The site on this target, a putative 2Fe-2S iron-sulfur cluster binding protein from Enterobacterales, posed a mixed chemical problem. A binder had to cover hydrophobic side chains while also satisfying glutamines, glutamates and lysines. All structures and outcomes here came from computation and may not reflect real binding.

Target sequence: MIPPNITQQPDANVDIDWQGQAFRGNNQQVLLEQLENQGIRIPYSCRAGICGSCRVQLLEGEVTPLKKSAMGDDGTILCCSCVPKTALKLAR

Starting minibinder, 68 residues: KKKKKKKKKKKATTTTNPTPYNILLSYFRVLKKAGLGKDAIEDKFDEIVDDNPDEYGPHYEAVLKEIE

Co-folded model of the target and the binder:
């Protein structure tokens, strides 16, 4: 199967900056998966209710949470349960 | 003013919305990598659908078929 031009979204390409390391992400995958694809290790274990262990700081930008508990009102998010909405700056 | 070609001239070629199906698949991969079994993954998907049934409900069953 050849890769057709199925990029249906011009903003599927979302810039993500992790602690000064910028890479090109997307709004089609949860952040944790994208970070791991870049070799960034975020501790998590969903066997034990992972929501607190994948918490990172959202320094700039916005995300779309998969569930309400993924958003911390203190400027943090659960990267296992959020997708980028805009260009982001993240830190631990 | 829209005198584009009328074959498929709706502006569907440029969608900025995330694709809920792809997002659920991504979440499934994260959960499976963390060691969750199918039943636990279904429980996590139920949480998401309960929070956003209109957005993720139609895709939940399709994702479940992919992992069955």
């Amino acid at each position: 199967m050849i890769p057709p031009n199925i990029t249906q979204q011009p903003d599927a390409n979302v810039d993500i900056d992790w602690q000064g390391q910028a890479f090109r992400g997307n709004n089609q995958q949860v952040l944790l998966e994208q970070l791991e694809n870049q070799g960034i290790r975020i501790p998590y274990s969903c066997r034990a209710g992972i929501c607190g262990s994948c918490r990172v700081q959202l320094l700039e930008g916005e995300v779309t949470p998969l569930k309400k508990s993924a958003m911390g009102d203190d400027g943090t998010i659960l990267c296992c349960s959020c997708v980028p909405k805009t260009a982001l700056k993240l830190a631990r | 003013k829209k005198k584009k070609k009328k074959k498929k001239k709706k502006k569907a070629t440029t969608t900025t919305n995330p694709t809920p199906y792809n997002i659920l698949l991504s979440y499934f991969r994260v959960l499976k990598k963390a060691g969750l079994g199918k039943d636990a993954i279904e429980d996590k998907f139920d949480e998401i659908v309960d929070d956003n049934p209109d957005e993720y409900g139609p895709h939940y069953e399709a994702v479940l078929k992919e992992i069955e």

The binder's first helix ran from target Q28 past E33 and E36 to Y44, while its second lay against target L66, K67 and K68. Each trial mutated the parent, the best design up to that point.

## Trial 1: K2P+I48V

Relative to the starting design, K2P+I48V made the predicted interaction stronger. Valine, a methyl group smaller than isoleucine, still rested against target L66, and position 2 had no lasting contact either way. Binder T19 and R29 settled against target Q28 and E33, respectively. Neither mutation could be credited alone, and both were carried forward.

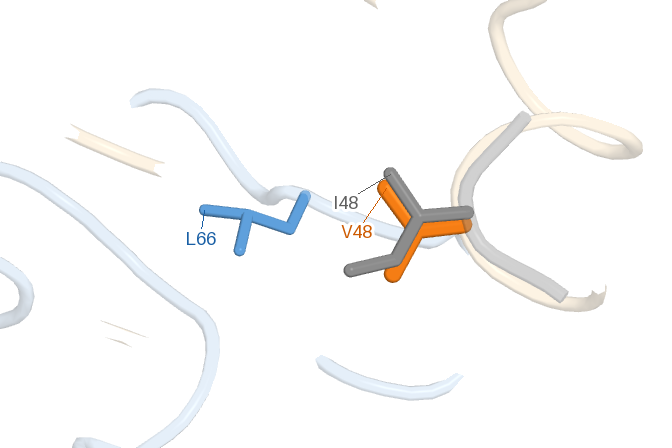
I48V beside target L66, with the old side chain gray, the new one orange and the target blue. Only one of the repeated predictions is pictured each time, with dashes for its possible hydrogen bonds; a bond that most other predictions lack is treated as absent in the text.

## Trial 2: Y56V

My read on Y56V was a probable loss in predicted affinity. The tyrosine, in the third helix, had grazed target L66. Valine fell short of it, and binder D51 lost its packing against target K68. The large ring may have supported this edge of the interface.

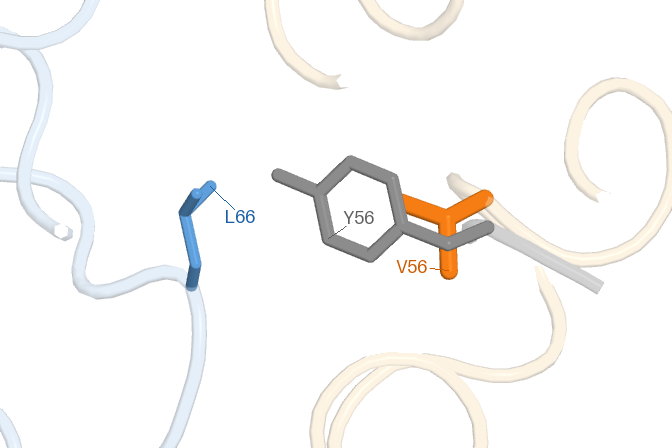
Y56V with target L66.

## Trial 3: K33L

K33L appeared inconsequential for predicted binding. This first-helix position exchanged a salt bridge to target E36 for a nonpolar contact with target Y44, perhaps an even trade. The parent stayed.

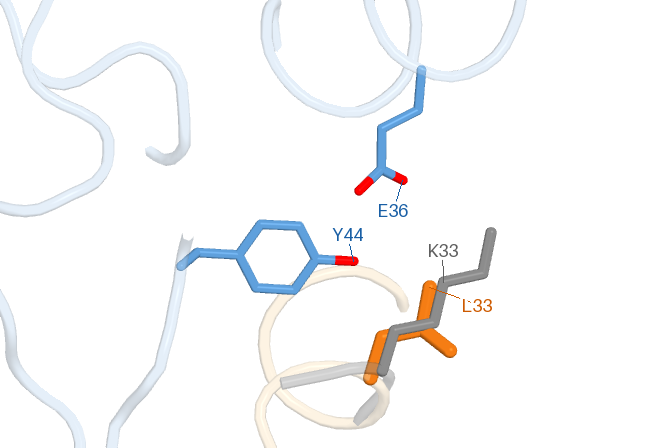
K33L with target E36 and Y44.

## Trial 4: Y27Q+R29F+K33R+D51L

I called Y27Q+R29F+K33R+D51L a loser for predicted binding. Binder Q27 still met target L66 but no longer C80, and R33 preserved the bridge to target E36. Phenylalanine gave up the salt bridge to target E33, and leucine the hydrogen bond to the target K68 backbone. Replacing these polar groups with hydrocarbon plausibly contributed.

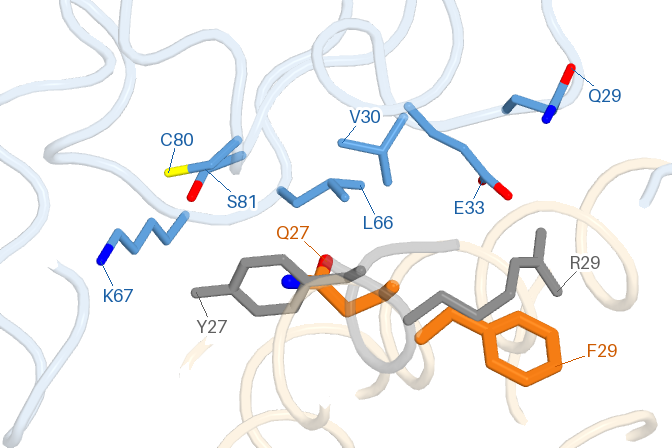
Y27Q and R29F with target E33, L66 and C80.

## Trial 5: N22S+R29H+L36F+E47P

The N22S+R29H+L36F+E47P variant was predicted to be a weaker binder than the parent. Serine lost the hydrogen bond to target Q28, while histidine and proline touched target E33 and K67, respectively, without the former salt bridges. Binder F36 reached from its loop to target R47 and I50, apparently too little compensation.

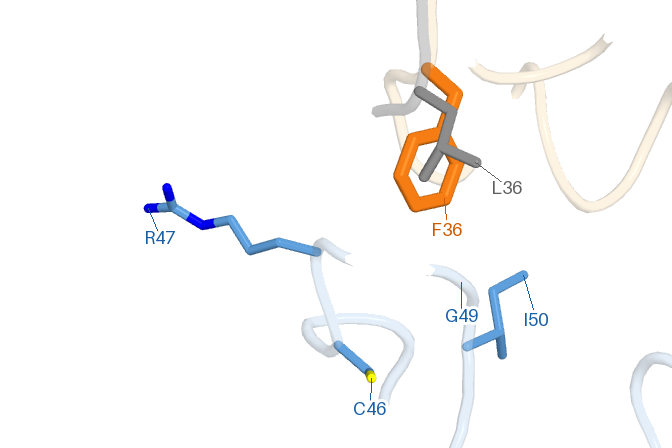
L36F with target C46, R47 and I50.

## Trial 6: S26G+L36I+E47L

Variant S26G+L36I+E47L behaved as a severely compromised binder in the prediction. It could not be placed reliably on the target, so its contacts were unknown. In the parent, binder S26 had hydrogen-bonded to target E33 and the target V30 backbone. Glycine lacks that hydroxyl and tends to destabilize helices, making it a suspect, though the other mutations could have contributed.

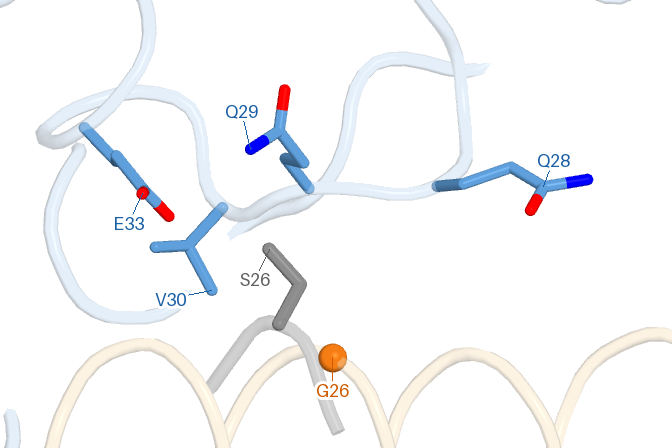
S26G with target Q29, V30 and E33.

## Trial 7: K10P+K33R+D51E

Relative to the parent, K10P+K33R+D51E made the predicted interaction neither stronger nor weaker. Position 10 stayed out of the interface, arginine maintained the bridge to target E36, and glutamate maintained the bond to the target K68 backbone. With the interface chemistry conserved, little changed, and the parent stayed.

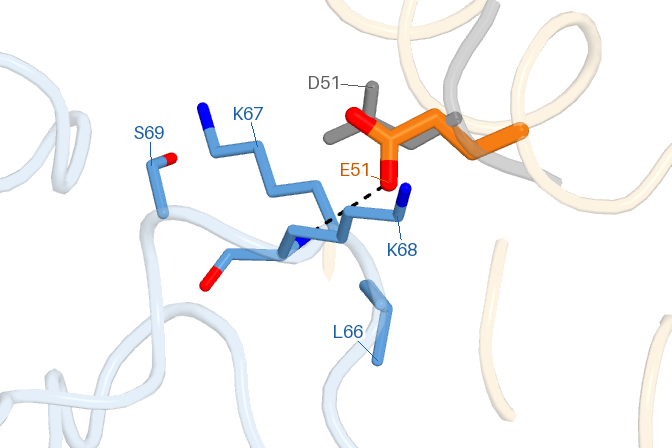
D51E with target K67 and K68.

## Trial 8: L31A+L36N

I read L31A+L36N as a probable loss in predicted affinity. Binder A31 brushed target R47 and A48, and N36 only skimmed target C46 and A48. The leucines had offered little direct contact, so the interface did not explain the result. They may have helped the binder hold its shape.

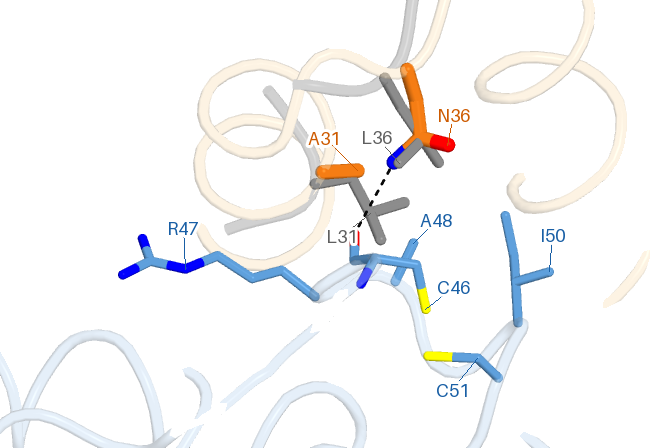
L31A and L36N with target C46, R47 and A48.

## Trial 9: D51E+N52Q

D51E+N52Q appeared to make no difference to predicted binding. Glutamate reproduced the aspartate's contacts. In the following loop, the longer glutamine hydrogen-bonded to the backbone of target P65 and L66, which asparagine had merely approached. That was not enough to replace the parent.

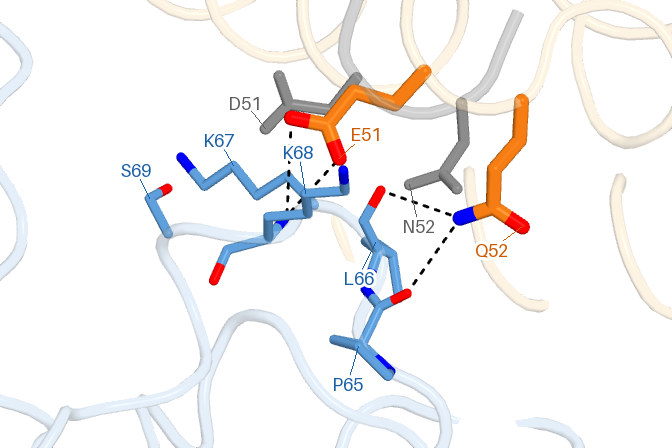
D51E and N52Q with target P65, L66, K67 and K68.

## Trial 10: V30M+D51R+N52L

I judged V30M+D51R+N52L a loser for predicted binding. Methionine kept contact with target L32 and E33 but lost target V30, and leucine found no partner. Arginine lost the bond to the target K68 backbone and put positive charge beside target lysines, a likely penalty. New contacts elsewhere, with target Q28 and A48, did not rescue the variant.

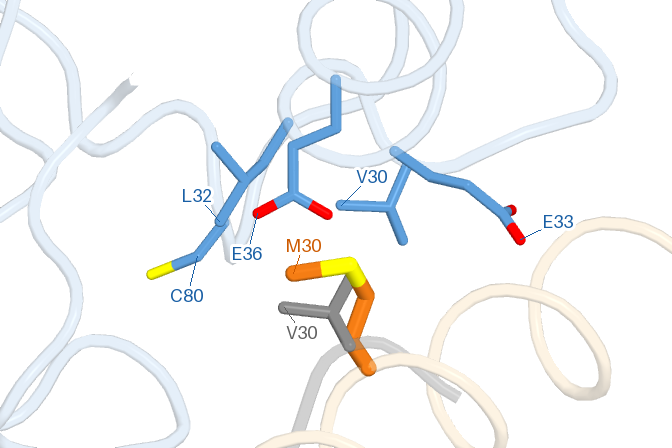
V30M with target V30, L32 and E33.

## Trial 11: N22L+R29K+N52Q+Y56L

Built from the same parent, N22L+R29K+N52Q+Y56L was the weaker predicted binder. Binder K29 retained the bridge to target E33, and Q52 again bonded to the target backbone. Leucine at 22 touched target Q28 but could not hydrogen-bond to it. Leucine at 56 still grazed target L66, yet binder D51 lost packing against target K68, as with Y56V. Either leucine might have been costly.

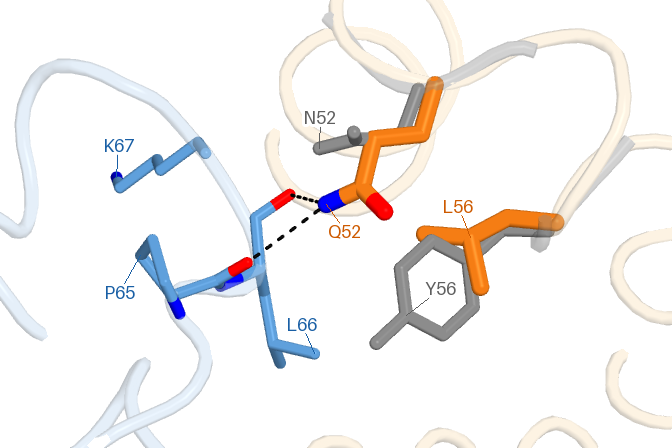
N52Q and Y56L with target P65, L66 and K67.

## Trial 12: K1G+K33R

Variant K1G+K33R was modelled as equivalent to the parent, which stayed. The first residue made no sustained target contact, and arginine paired with target E36 just as lysine had.

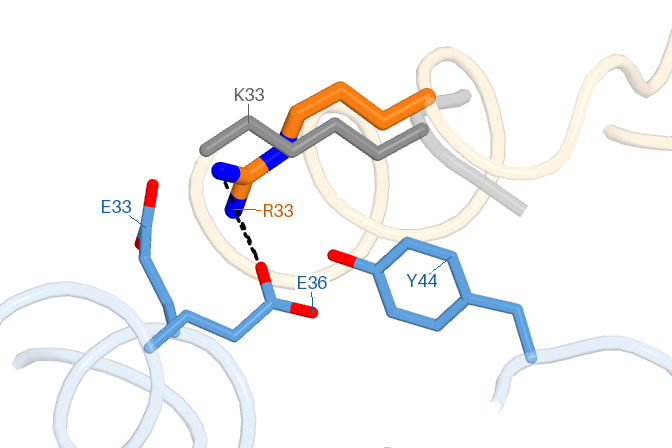
K33R with target E33, E36 and Y44.

## Trial 13: K1G+K33R+D51E+N52Q

Relative to the parent, K1G+K33R+D51E+N52Q strengthened the predicted interaction. Binder R33 bridged to target E36, E51 bonded to the target K68 backbone, and Q52 added bonds to the backbone of target P65 and L66. These mutations had been neutral as separate pairs in trials 9 and 12, so small benefits may have accumulated. All four were carried forward.

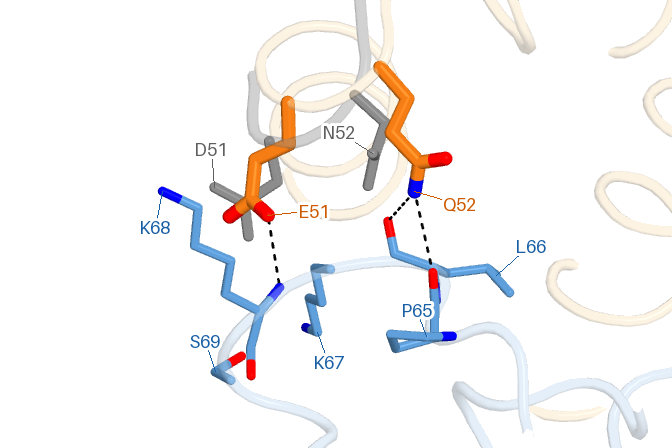
D51E and N52Q with target P65, L66, K67 and K68.

## Trial 14: F28A+E47D+E55K

My read on F28A+E47D+E55K was a probable gain in predicted affinity. Position 28 made no target contact before or after, and binder K55 only brushed target T64. The shorter aspartate actually lost the salt bridge to target K67, suggesting that this bridge was dispensable. The contacts did not account for the gain, but the variant became the parent.

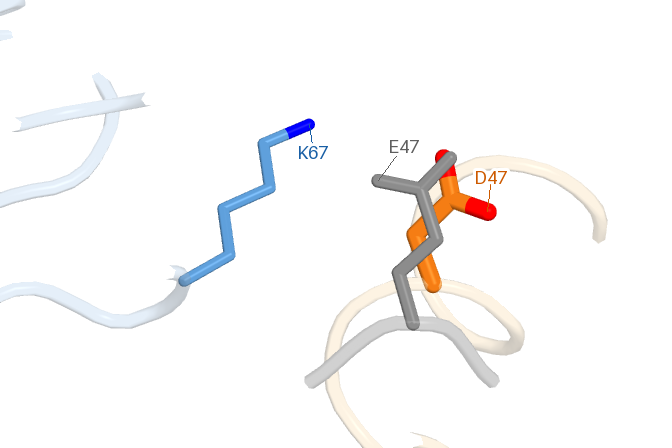
E47D with target K67.

## Trial 15: S26Y+Y27F+R29L+K44E

S26Y+Y27F+R29L+K44E appeared highly detrimental to predicted binding. Binder E44 turned a repulsion with target K67 into a salt bridge, and F27 contacted target V30, L66 and S81. However, Y26 lost the serine's hydrogen bonds, L29 lost the bridge to target E33, and the binder shifted, breaking the bond from its N22 to target Q28. Tyrosine may have been too bulky for the serine's place, although no variant tested it alone.

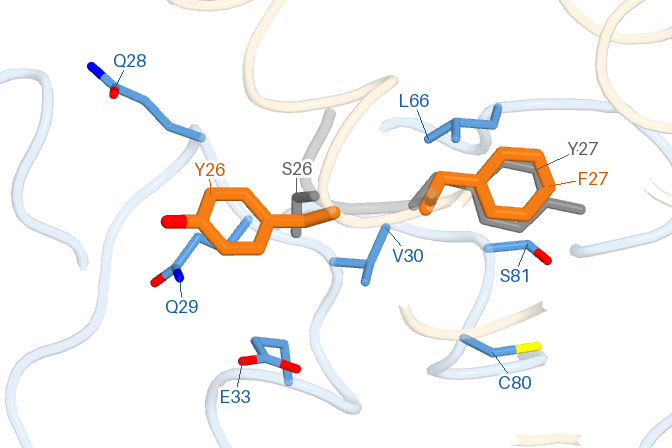
S26Y and Y27F with target V30, E33, L66 and S81.

## Trial 16: T19I

I called T19I a heavy loser for predicted binding. Near the start of the first helix, threonine had both nestled against target Q28 and hydrogen-bonded to it. Isoleucine, also branched but without a hydroxyl, lost contact altogether. A new bridge from binder R33 to target E33 did not compensate, suggesting that the threonine anchored this end of the helix.

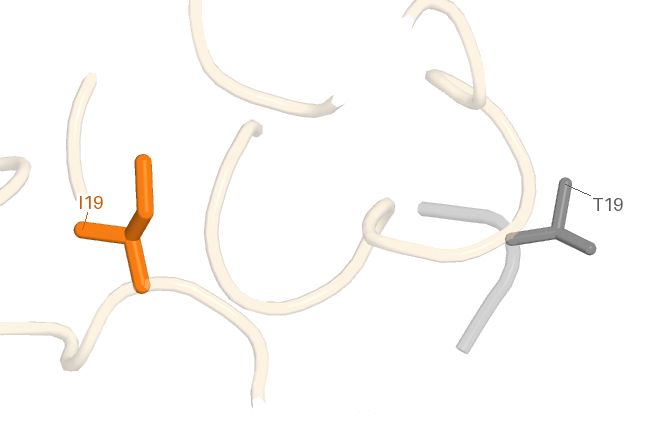
T19I, with the old binder overlaid on the new pose and no target residue near enough to draw.

## Trial 17: F45V

The F45V variant was predicted to bind more strongly than its parent and was kept. Neither side chain at this second-helix position held a target contact, and binder E51 lost some packing against target K68. The contacts left the gain unexplained, though the smaller residue may have let the binder's helices settle differently.

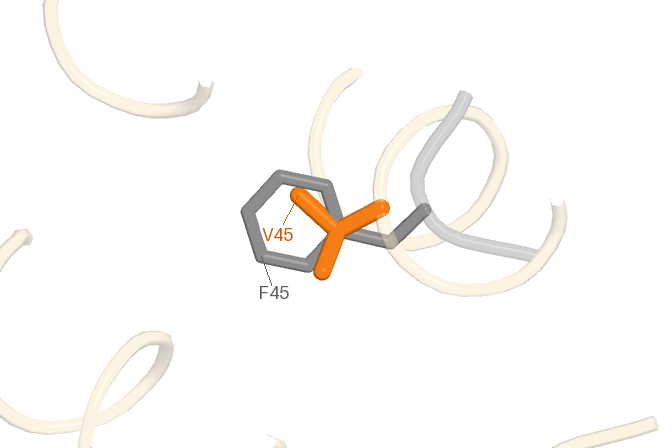
F45V, with no target residue near enough to draw.

## What the predictions favored

The best design, K1G+K2P+F28A+K33R+F45V+E47D+I48V+D51E+N52Q+E55K, was predicted to bind far better than the start, with a confidently modelled interface.

Final sequence: GPKKKKKKKKKATTTTNPTPYNILLSYARVLKRAGLGKDAIEDKVDDVVDEQPDKYGPHYEAVLKEIE

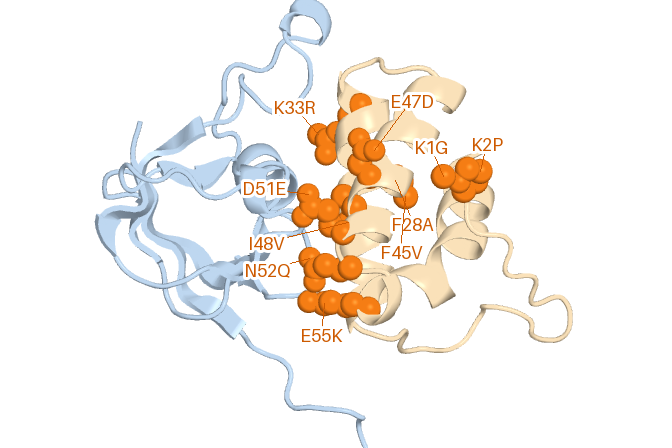
The final complex, with the target pale blue, the binder pale orange and side chains that differ from the start as orange spheres.

The predictions favored a polar face on the first helix: binder T19 and N22 hydrogen-bonding to target Q28, a small S26 bonding to target V30 and E33, and a positive residue at 29 for target E33. Only T19 was tested alone. Position 33 accepted either a positive side chain for target E36 or leucine against target Y44.

Nonpolar contact came from binder I23, Y27 and V48 around target L66, and from binder V30 against target V30 and L32. Binder L31, A34 and L36 covered target I50, Y44 and C46, respectively. An acid at 51 and glutamine at 52 suited the exposed target backbone at K68 and L66.

The predictions disfavored replacing the hydrogen-bonding side chains with hydrocarbon or shrinking Y56. Variants with glycine or tyrosine at 26, or arginine at 51, also fared badly, though always alongside other mutations. Extra contacts elsewhere did not make up for losing the polar anchors on the first helix.